# Designing a minibinder against the ribonuclease VapC

The target is the ribonuclease VapC from Chloroflexota: MKICLLRGKTQKLKRRPELNHYVLDSYAVLALLGNEPGASRVEKLMLQAQSGKIKLWMSLINLGEVAYIIERRWGVEKLRAMLAYLEATALLLAEVNKDQVLAAAHIKATYTVGYADAFAIALAKQHTAVLVTGDPEYRQLEHQIDIEWLAE

The starting binder is: SLMKLFKVLMEELLHSDFSKEEKLARAADLAKFNLNFAEHHPVGAPERKAEIREVVRDFKERLAQ

Computed backbone of the complex, before any changes:
Amino acid sequence: MKICLLRGKTQKLKRRPELNHYVLDSYAVLALLGNEPGASRVEKLMLQAQSGKIKLWMSLINLGEVAYIIERRWGVEKLRAMLAYLEATALLLAEVNKDQVLAAAHIKATYTVGYADAFAIALAKQHTAVLVTGDPEYRQLEHQIDIEWLAE
Amino acid sequence: SLMKLFKVLMEELLHSDFSKEEKLARAADLAKFNLNFAEHHPVGAPERKAEIREVVRDFKERLAQ
Repeated sequence: MKICLLRGKTQKLKRRPELNHYVLDSYAVLALLGNEPGASRVEKLMLQAQSGKIKLWMSLINLGEVAYIIERRWGVEKLRAMLAYLEATALLLAEVNKDQVLAAAHIKATYTVGYADAFAIALAKQHTAVLVTGDPEYRQLEHQIDIEWLAE
Repeated sequence: SLMKLFKVLMEELLHSDFSKEEKLARAADLAKFNLNFAEHHPVGAPERKAEIREVVRDFKERLAQ
């Protein structure tokens, strides 16, 4: 990465175009699936990812949280259909390795957030991504990561 | 809500390299999810179900060409 200084400003020269990265947490995915406030914004992000305009991520830990909520509420058949549907999308399901676990643990030790939330935050930091959520718990991290707040 | 995404996924499936039989099976799965979603959100559900069925009908007609 090259930095090109312009009068009173710092600019980074990119060698090639970079796509914007977004992370969906459990709240965002449940908002979409439940047609809650903010669902239309999450759908737009999914459409942009499908056309290759952005990279859209979700941690497998957050997928697990959505999965048990869906199974508890609507049963295993509905969960299976949801998983097949998400597989057809361009949503990137981030694998969980030791580095991700330790990054999430550090966040959990530092902030009062849920364990699954810590994985969403760690993933957002990893990709310099915008975290998309409506969960007010993330306000603690507004100065650490970029957050796009879903409508109420 | 999910109708725009559903239509995009169906269009991608139609133009995929899958066999005709695999396309039909995958289209049925996508439709099943959206019909199940409509069952859990009853306001406007008949209209959403009708639209889902129309998308599937159009898909089958175009696949048969």

None of these binders has been made or assayed, so every structure and outcome is a computed prediction.

## The hydrophobic core and the binder's second helix

The first variant combines Leu5Met and Phe33Leu, and is predicted to destabilize the complex. In the starting design, binder Leu5 rests against the target's Glu43, Met46, Leu47 and Tyr85, while Phe33 covers the target's Leu33, Ala81, Met82 and Tyr85. No reliable pose emerges, so either edit could be responsible. The starting design remains the template, the best design so far and the base for new edits.

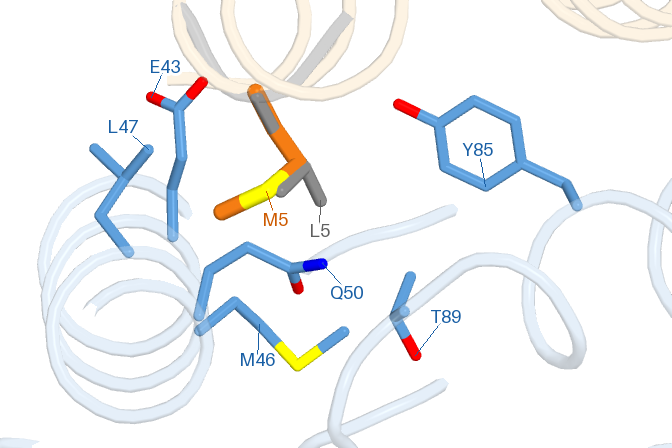
Leu5Met laid onto the starting pose near target Glu43, Met46, Leu47 and Tyr85, with the old side chain gray, the new one orange and target residues blue. The close-ups each come from a single predicted structure, whose polar contacts are dashed; the description keeps to bonds found in a majority of the models.

With Asn36Met alone, predicted affinity rises sharply. Asn36, on the binder's second helix, only leans on target Lys78. Methionine keeps that contact, adds one with Glu77 and gains a backbone hydrogen bond with Lys78. Its long, nonpolar side chain probably suits the carbon stems of these charged residues better than a short amide does. Met36 joins the template.

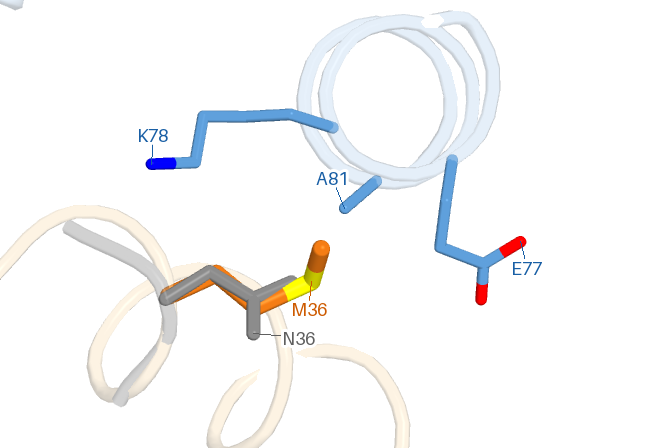
Asn36Met beside target Glu77, Lys78 and Ala81.

Together, Leu9Ala, His40Phe, His41Tyr and Pro42Leu are predicted to be severely damaging. In the template, Leu9 contacts the target's Gln50, Tyr85, Ala88 and Thr89, His40 meets Trp74, His41 meets Asn35, and Pro42 has no steady partner. Alanine could leave a hollow where Leu9 was, but four edits and no trustworthy pose leave the cause open.

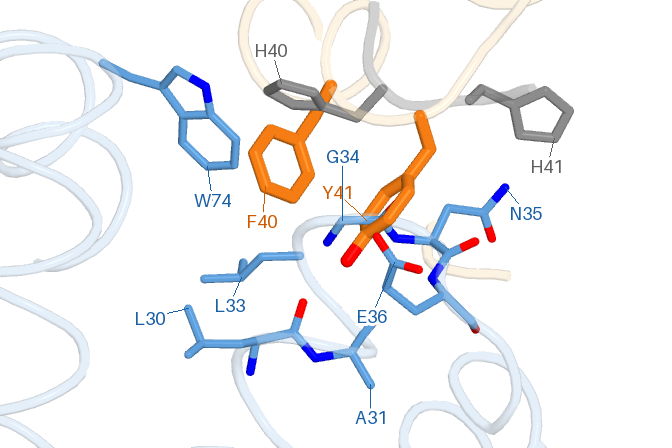
His41Tyr and His40Phe laid onto the template's pose near target Gly34, Asn35 and Trp74.

## The third helix and the surface around target Tyr85

Asp58Glu leaves predicted affinity essentially unchanged. Neither acid, on the binder's third helix, makes steady contact with the target. The backbone hydrogen bond between Met36 and target Lys78 disappears at no evident cost, and the template keeps Asp58.

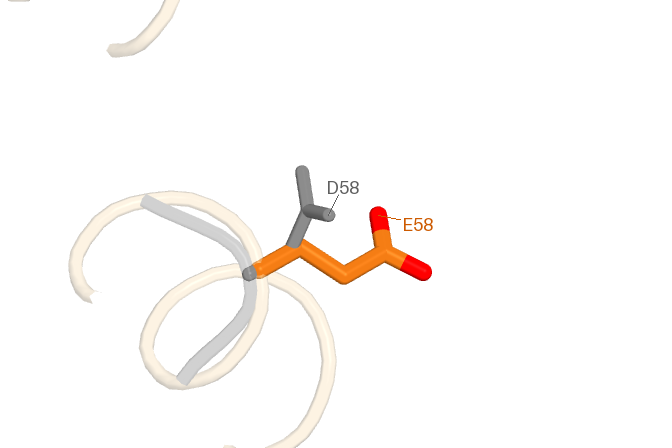
Asp58Glu, with no target residue close enough to draw.

Predicted affinity falls with Leu30Met and Asn34Ser. Binder position 30 still lies against target Tyr85, and position 34 still only grazes it. The Met36 hydrogen bond goes again, but its loss was harmless with Asp58Glu, so the contacts don't explain this drop. Both edits are discarded.

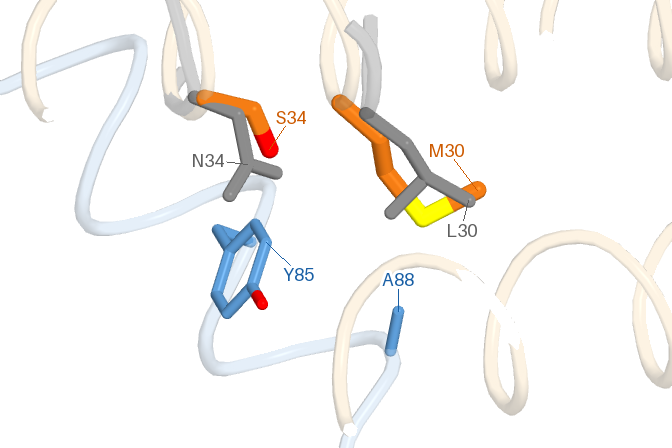
Leu30Met and Asn34Ser near target Tyr85 and Ala88.

The pairing of Glu12Gln and Leu30Ile is predicted to stabilize the complex. On the first helix, Gln12 preserves the hydrogen bond to target Gln50 and adds another to its backbone, plausibly because an amide can donate hydrogen bonds where a carboxylate only accepts. Ile30 reaches target Ala88 as well as Tyr85, and binder Asp29 settles against Ala84, although a few contacts elsewhere lapse. Either edit could supply the gain, and both enter the template.

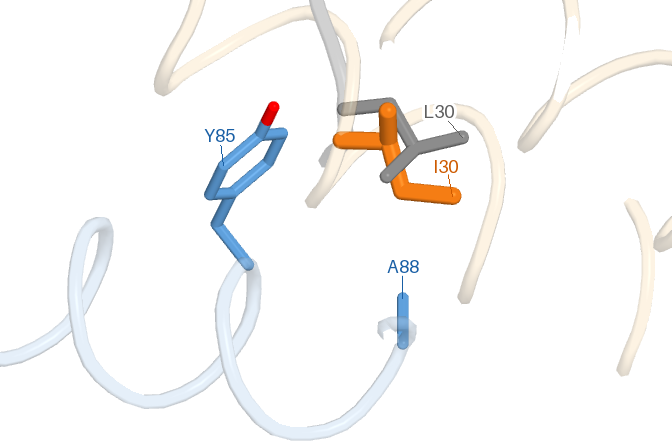
Leu30Ile against target Tyr85 and Ala88.

A variant carrying Ser1Gln, Asp29Glu, Phe33Leu and Met36Phe is predicted to be damaging. Gln1 merely brushes the target, while Glu29 gains a salt bridge to target Arg80. The binder's new Leu33 loses touch with the target's Leu33, and Phe36 trades Ala81 for Trp74. Gln12 also loses its bond to the Gln50 backbone. The salt bridge apparently cannot offset the other changes, and the template stands.

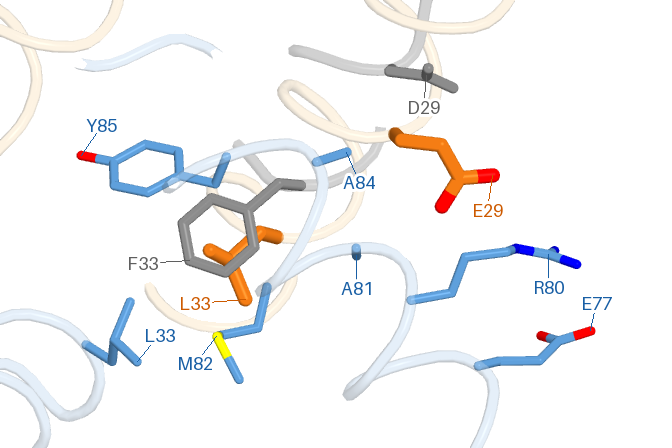
Phe33Leu and Asp29Glu among target Leu33, Arg80, Ala81, Met82, Ala84 and Tyr85.

## The edge at target Leu33 and Asn35

With Asn34Gln and Phe37His, predicted affinity increases. Gln34 hardly reaches target Tyr85, much like the asparagine before it. His37 keeps the phenylalanine's contact with target Leu33, hydrogen-bonds to that residue's backbone and also meets Asn35. A ring with polar nitrogens seems well suited to this spot, where a target helix gives way to a loop, though the edits are not tried separately. Both are carried forward.

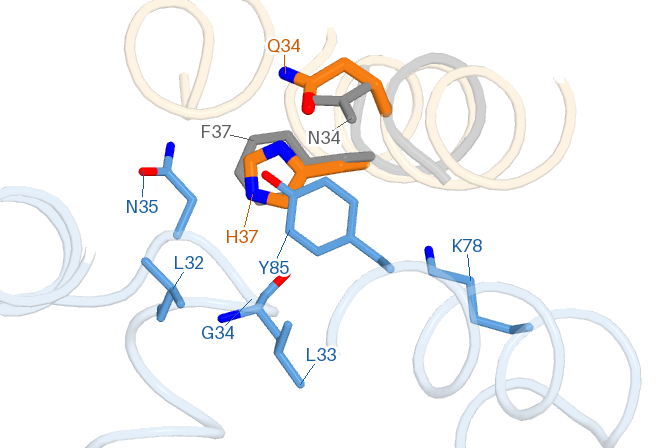
Phe37His and Asn34Gln near target Leu33, Asn35 and Tyr85.

The combination of Gln12Glu, Gln34Met, His37Asp and His40Gln is predicted to be tolerated, with no clear gain. Glu12 and Asp37 give up the bonds to the target backbone at Gln50 and Leu33. Meanwhile, Met34 makes fuller contact with Tyr85, Gln40 retains a hydrogen bond to Lys78, and binder Lys4 regains its backbone bond with Glu43. Gains and losses may cancel, and the template is unchanged.

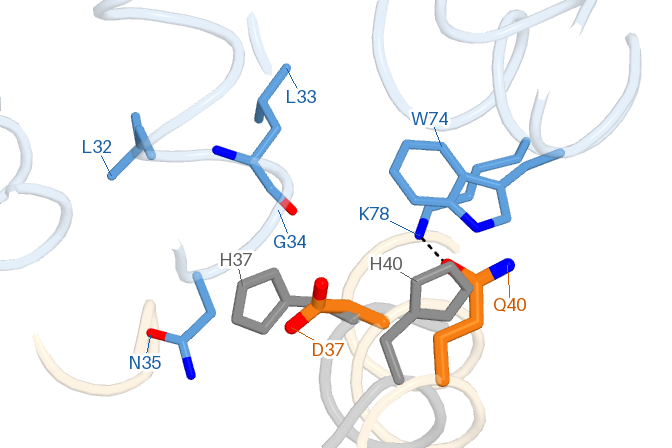
His37Asp and His40Gln near target Leu33, Asn35, Trp74 and Lys78.

Predicted affinity drops steeply when Val8Thr, Lys32Met, Phe33Tyr and His41Asp are combined. Thr8 holds on to target Leu47 but loses Gln50, Met32 forfeits the lysine's salt bridge with Glu77, and Asp41 lets go of Asn35. Tyr33 keeps the ring's contacts and hydrogen-bonds to the backbone of target Leu33, while Asp29 pairs with Arg80. Lost contacts and extra polarity on nonpolar surfaces probably outweigh these additions.

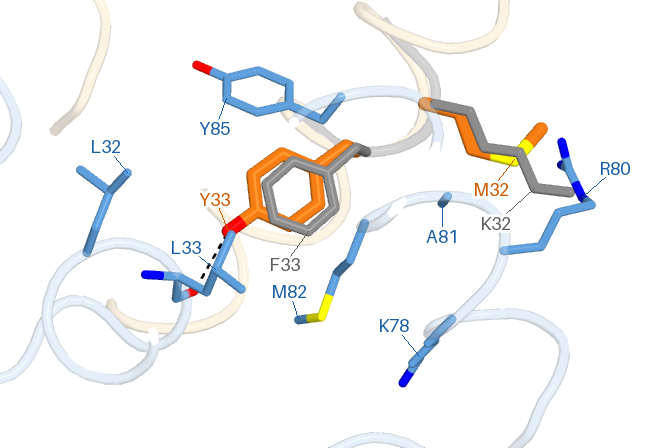
Phe33Tyr and Lys32Met near target Leu33, Arg80, Ala81, Met82 and Tyr85.

## Across the binder's helices

Leu5Ala with Leu9Phe is predicted to destabilize the complex strongly. These leucines lie a turn apart on the first helix and together cover the target's Met46, Leu47, Tyr85 and Thr89. The variant has no dependable pose. Shrinking one and enlarging the other may leave a gap beside a clash, so that the extra bulk compensates for nothing.

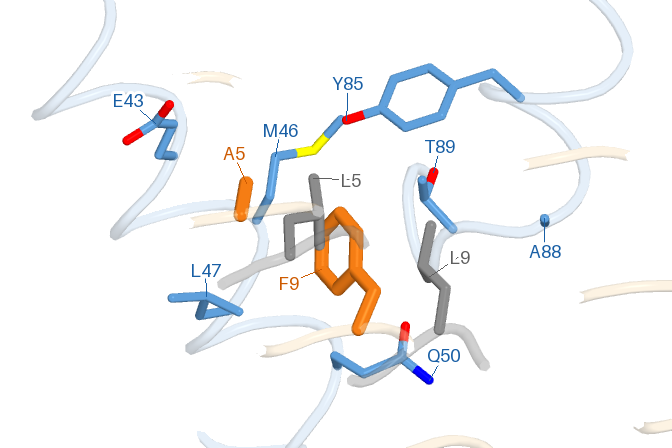
Leu9Phe and Leu5Ala laid onto the template's pose near target Met46, Leu47, Tyr85 and Thr89.

For Phe6Trp, Gln12Ser, Met36Arg and His37Lys, predicted affinity decreases greatly. Template Phe6 only skims target Tyr85, but the other three residues hydrogen-bond with Gln50, Lys78 and Leu33, respectively. Serine may be too short, and two new positive charges near target Lys78 could be repelled. With no convincing pose, these remain guesses.

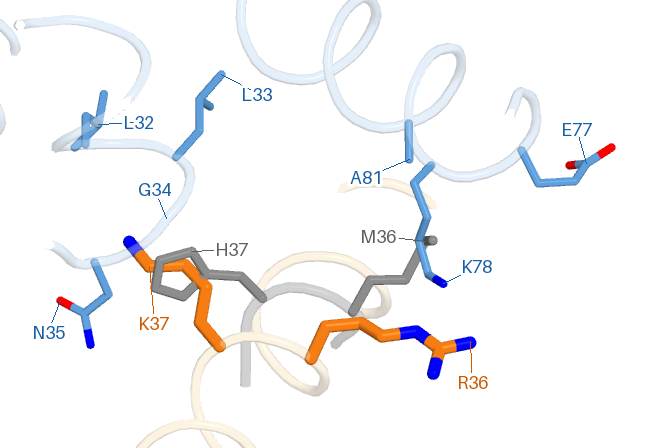
His37Lys and Met36Arg laid onto the template's pose near target Leu33, Asn35, Glu77 and Lys78.

Asp58Glu returns on the current template and is predicted to be neutral. The position still has no lasting target contact, which probably explains why a longer acid makes no difference. Asp58 stays.

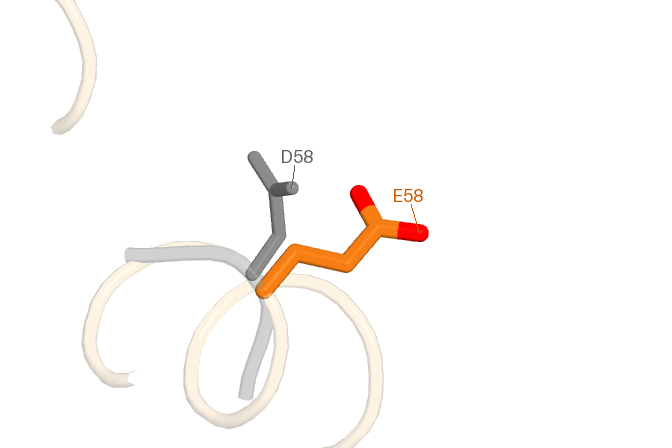
Asp58Glu, too far from the target for any of its residues to appear.

The set of Phe33Val, Leu35Phe, His41Phe and Lys49Val is predicted to be advantageous. Val33 retains the target's Ala81, Met82 and Tyr85 but no longer reaches its Leu33. Binder Phe35 and Val49, like their predecessors, have no steady target contact, and Phe41 only grazes target Asn35. Elsewhere, Leu2 gains Asn35 and Ala39 and Lys4 recovers its bond with Glu43, while Leu5, His37 and His40 each shed a contact. The binder may be seating itself differently, but no single edit can be credited. All four pass into the template.

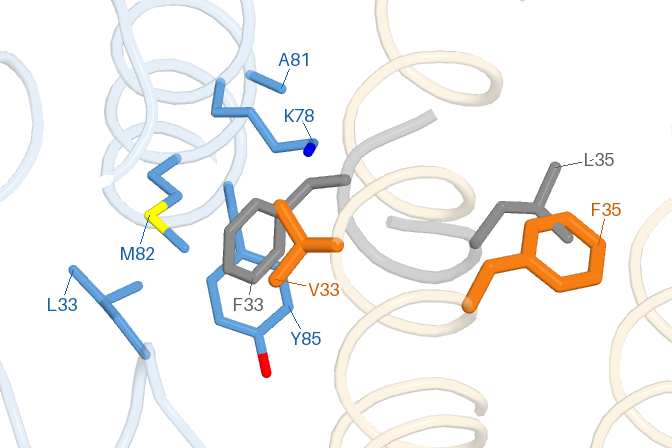
Phe33Val and Leu35Phe, with target Leu33, Lys78, Ala81, Met82 and Tyr85.

## The binder's N-terminus and loops

Met3Glu and Phe41Ile together lower predicted affinity. Binder position 3 stays at the fringe of target Glu43, now with a like charge, and Ile41 has no steady contact. His37 loses its backbone bond with target Asn35 and its contact with Tyr85, and His40 slips off Asn35. Repulsion or a loosened second helix could account for the decline, and neither edit is kept.

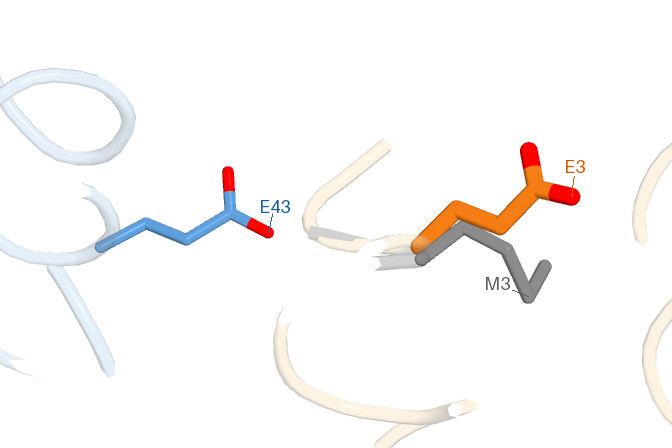
Met3Glu beside target Glu43.

A variant with Leu2His, Ser16Gln, Asp17Glu and Met36Gln is predicted to destabilize the complex. Binder Leu2 touches the target's Leu32, Asn35, Ala39 and Glu43, whereas histidine keeps only Glu43. Gln36 hydrogen-bonds to Lys78 but gives up the methionine's packing against Lys78 and Met82. Loop positions 16 and 17 make no steady contact, so reduced nonpolar packing is the likelier cause.

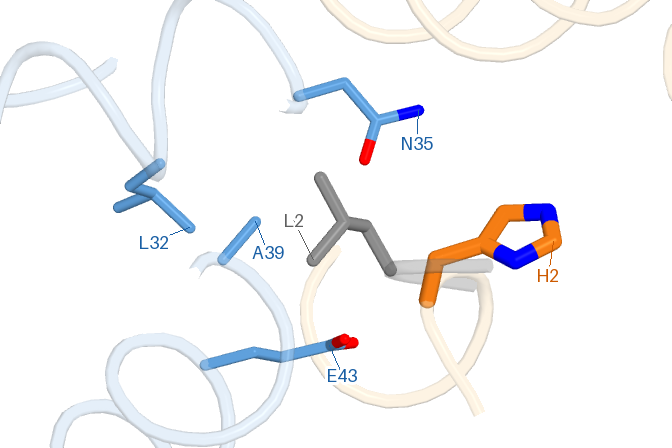
Leu2His near target Leu32, Asn35, Ala39 and Glu43.

## What VapC wants from a binder

The best design overall carries Glu12Gln, Leu30Ile, Phe33Val, Asn34Gln, Leu35Phe, Asn36Met, Phe37His, His41Phe and Lys49Val. Its interface is modelled with confidence, and its predicted affinity is far above that of the starting design.

Its sequence is: SLMKLFKVLMEQLLHSDFSKEEKLARAADIAKVQFMHAEHFPVGAPERVAEIREVVRDFKERLAQ

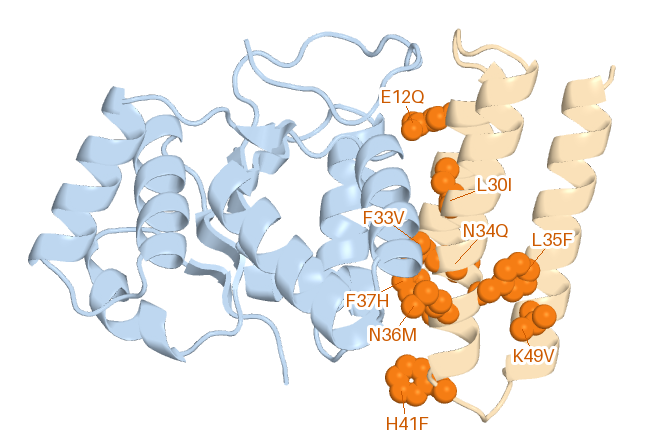
The final complex, with the target pale blue, the binder pale orange and side chains that differ from the start as orange spheres.

The predictions favor a nonpolar binder face spread over two helices. Leu5, Val8 and Leu9 cover the target from Met46 and Leu47 across to Tyr85 and Thr89, with Leu2 nearby on Leu32 and Ala39. Ile30 and Val33 cover the target's Ala81, Met82, Tyr85 and Ala88. Size alone is a poor guide at binder position 33, where phenylalanine and valine appear in favored designs, and leucine and tyrosine only in disfavored combinations. The clearest preference is for methionine over asparagine at position 36, beside target Lys78, the only gain traced to a single edit.

Around this core, the favored design places polar partners: Gln12 for target Gln50, His37 for the backbone of target Leu32 and Leu33, and Arg26 for Glu87. Positions 12 and 37 have some latitude, since acids there are tolerated within one combination.

The predictions argue against resizing Leu5 and Leu9, making positions 2, 8 or 36 more polar, and adding positive charge near target Lys78, although these warnings all rest on grouped edits. They also give no reason to trade nonpolar packing for an extra hydrogen bond or salt bridge.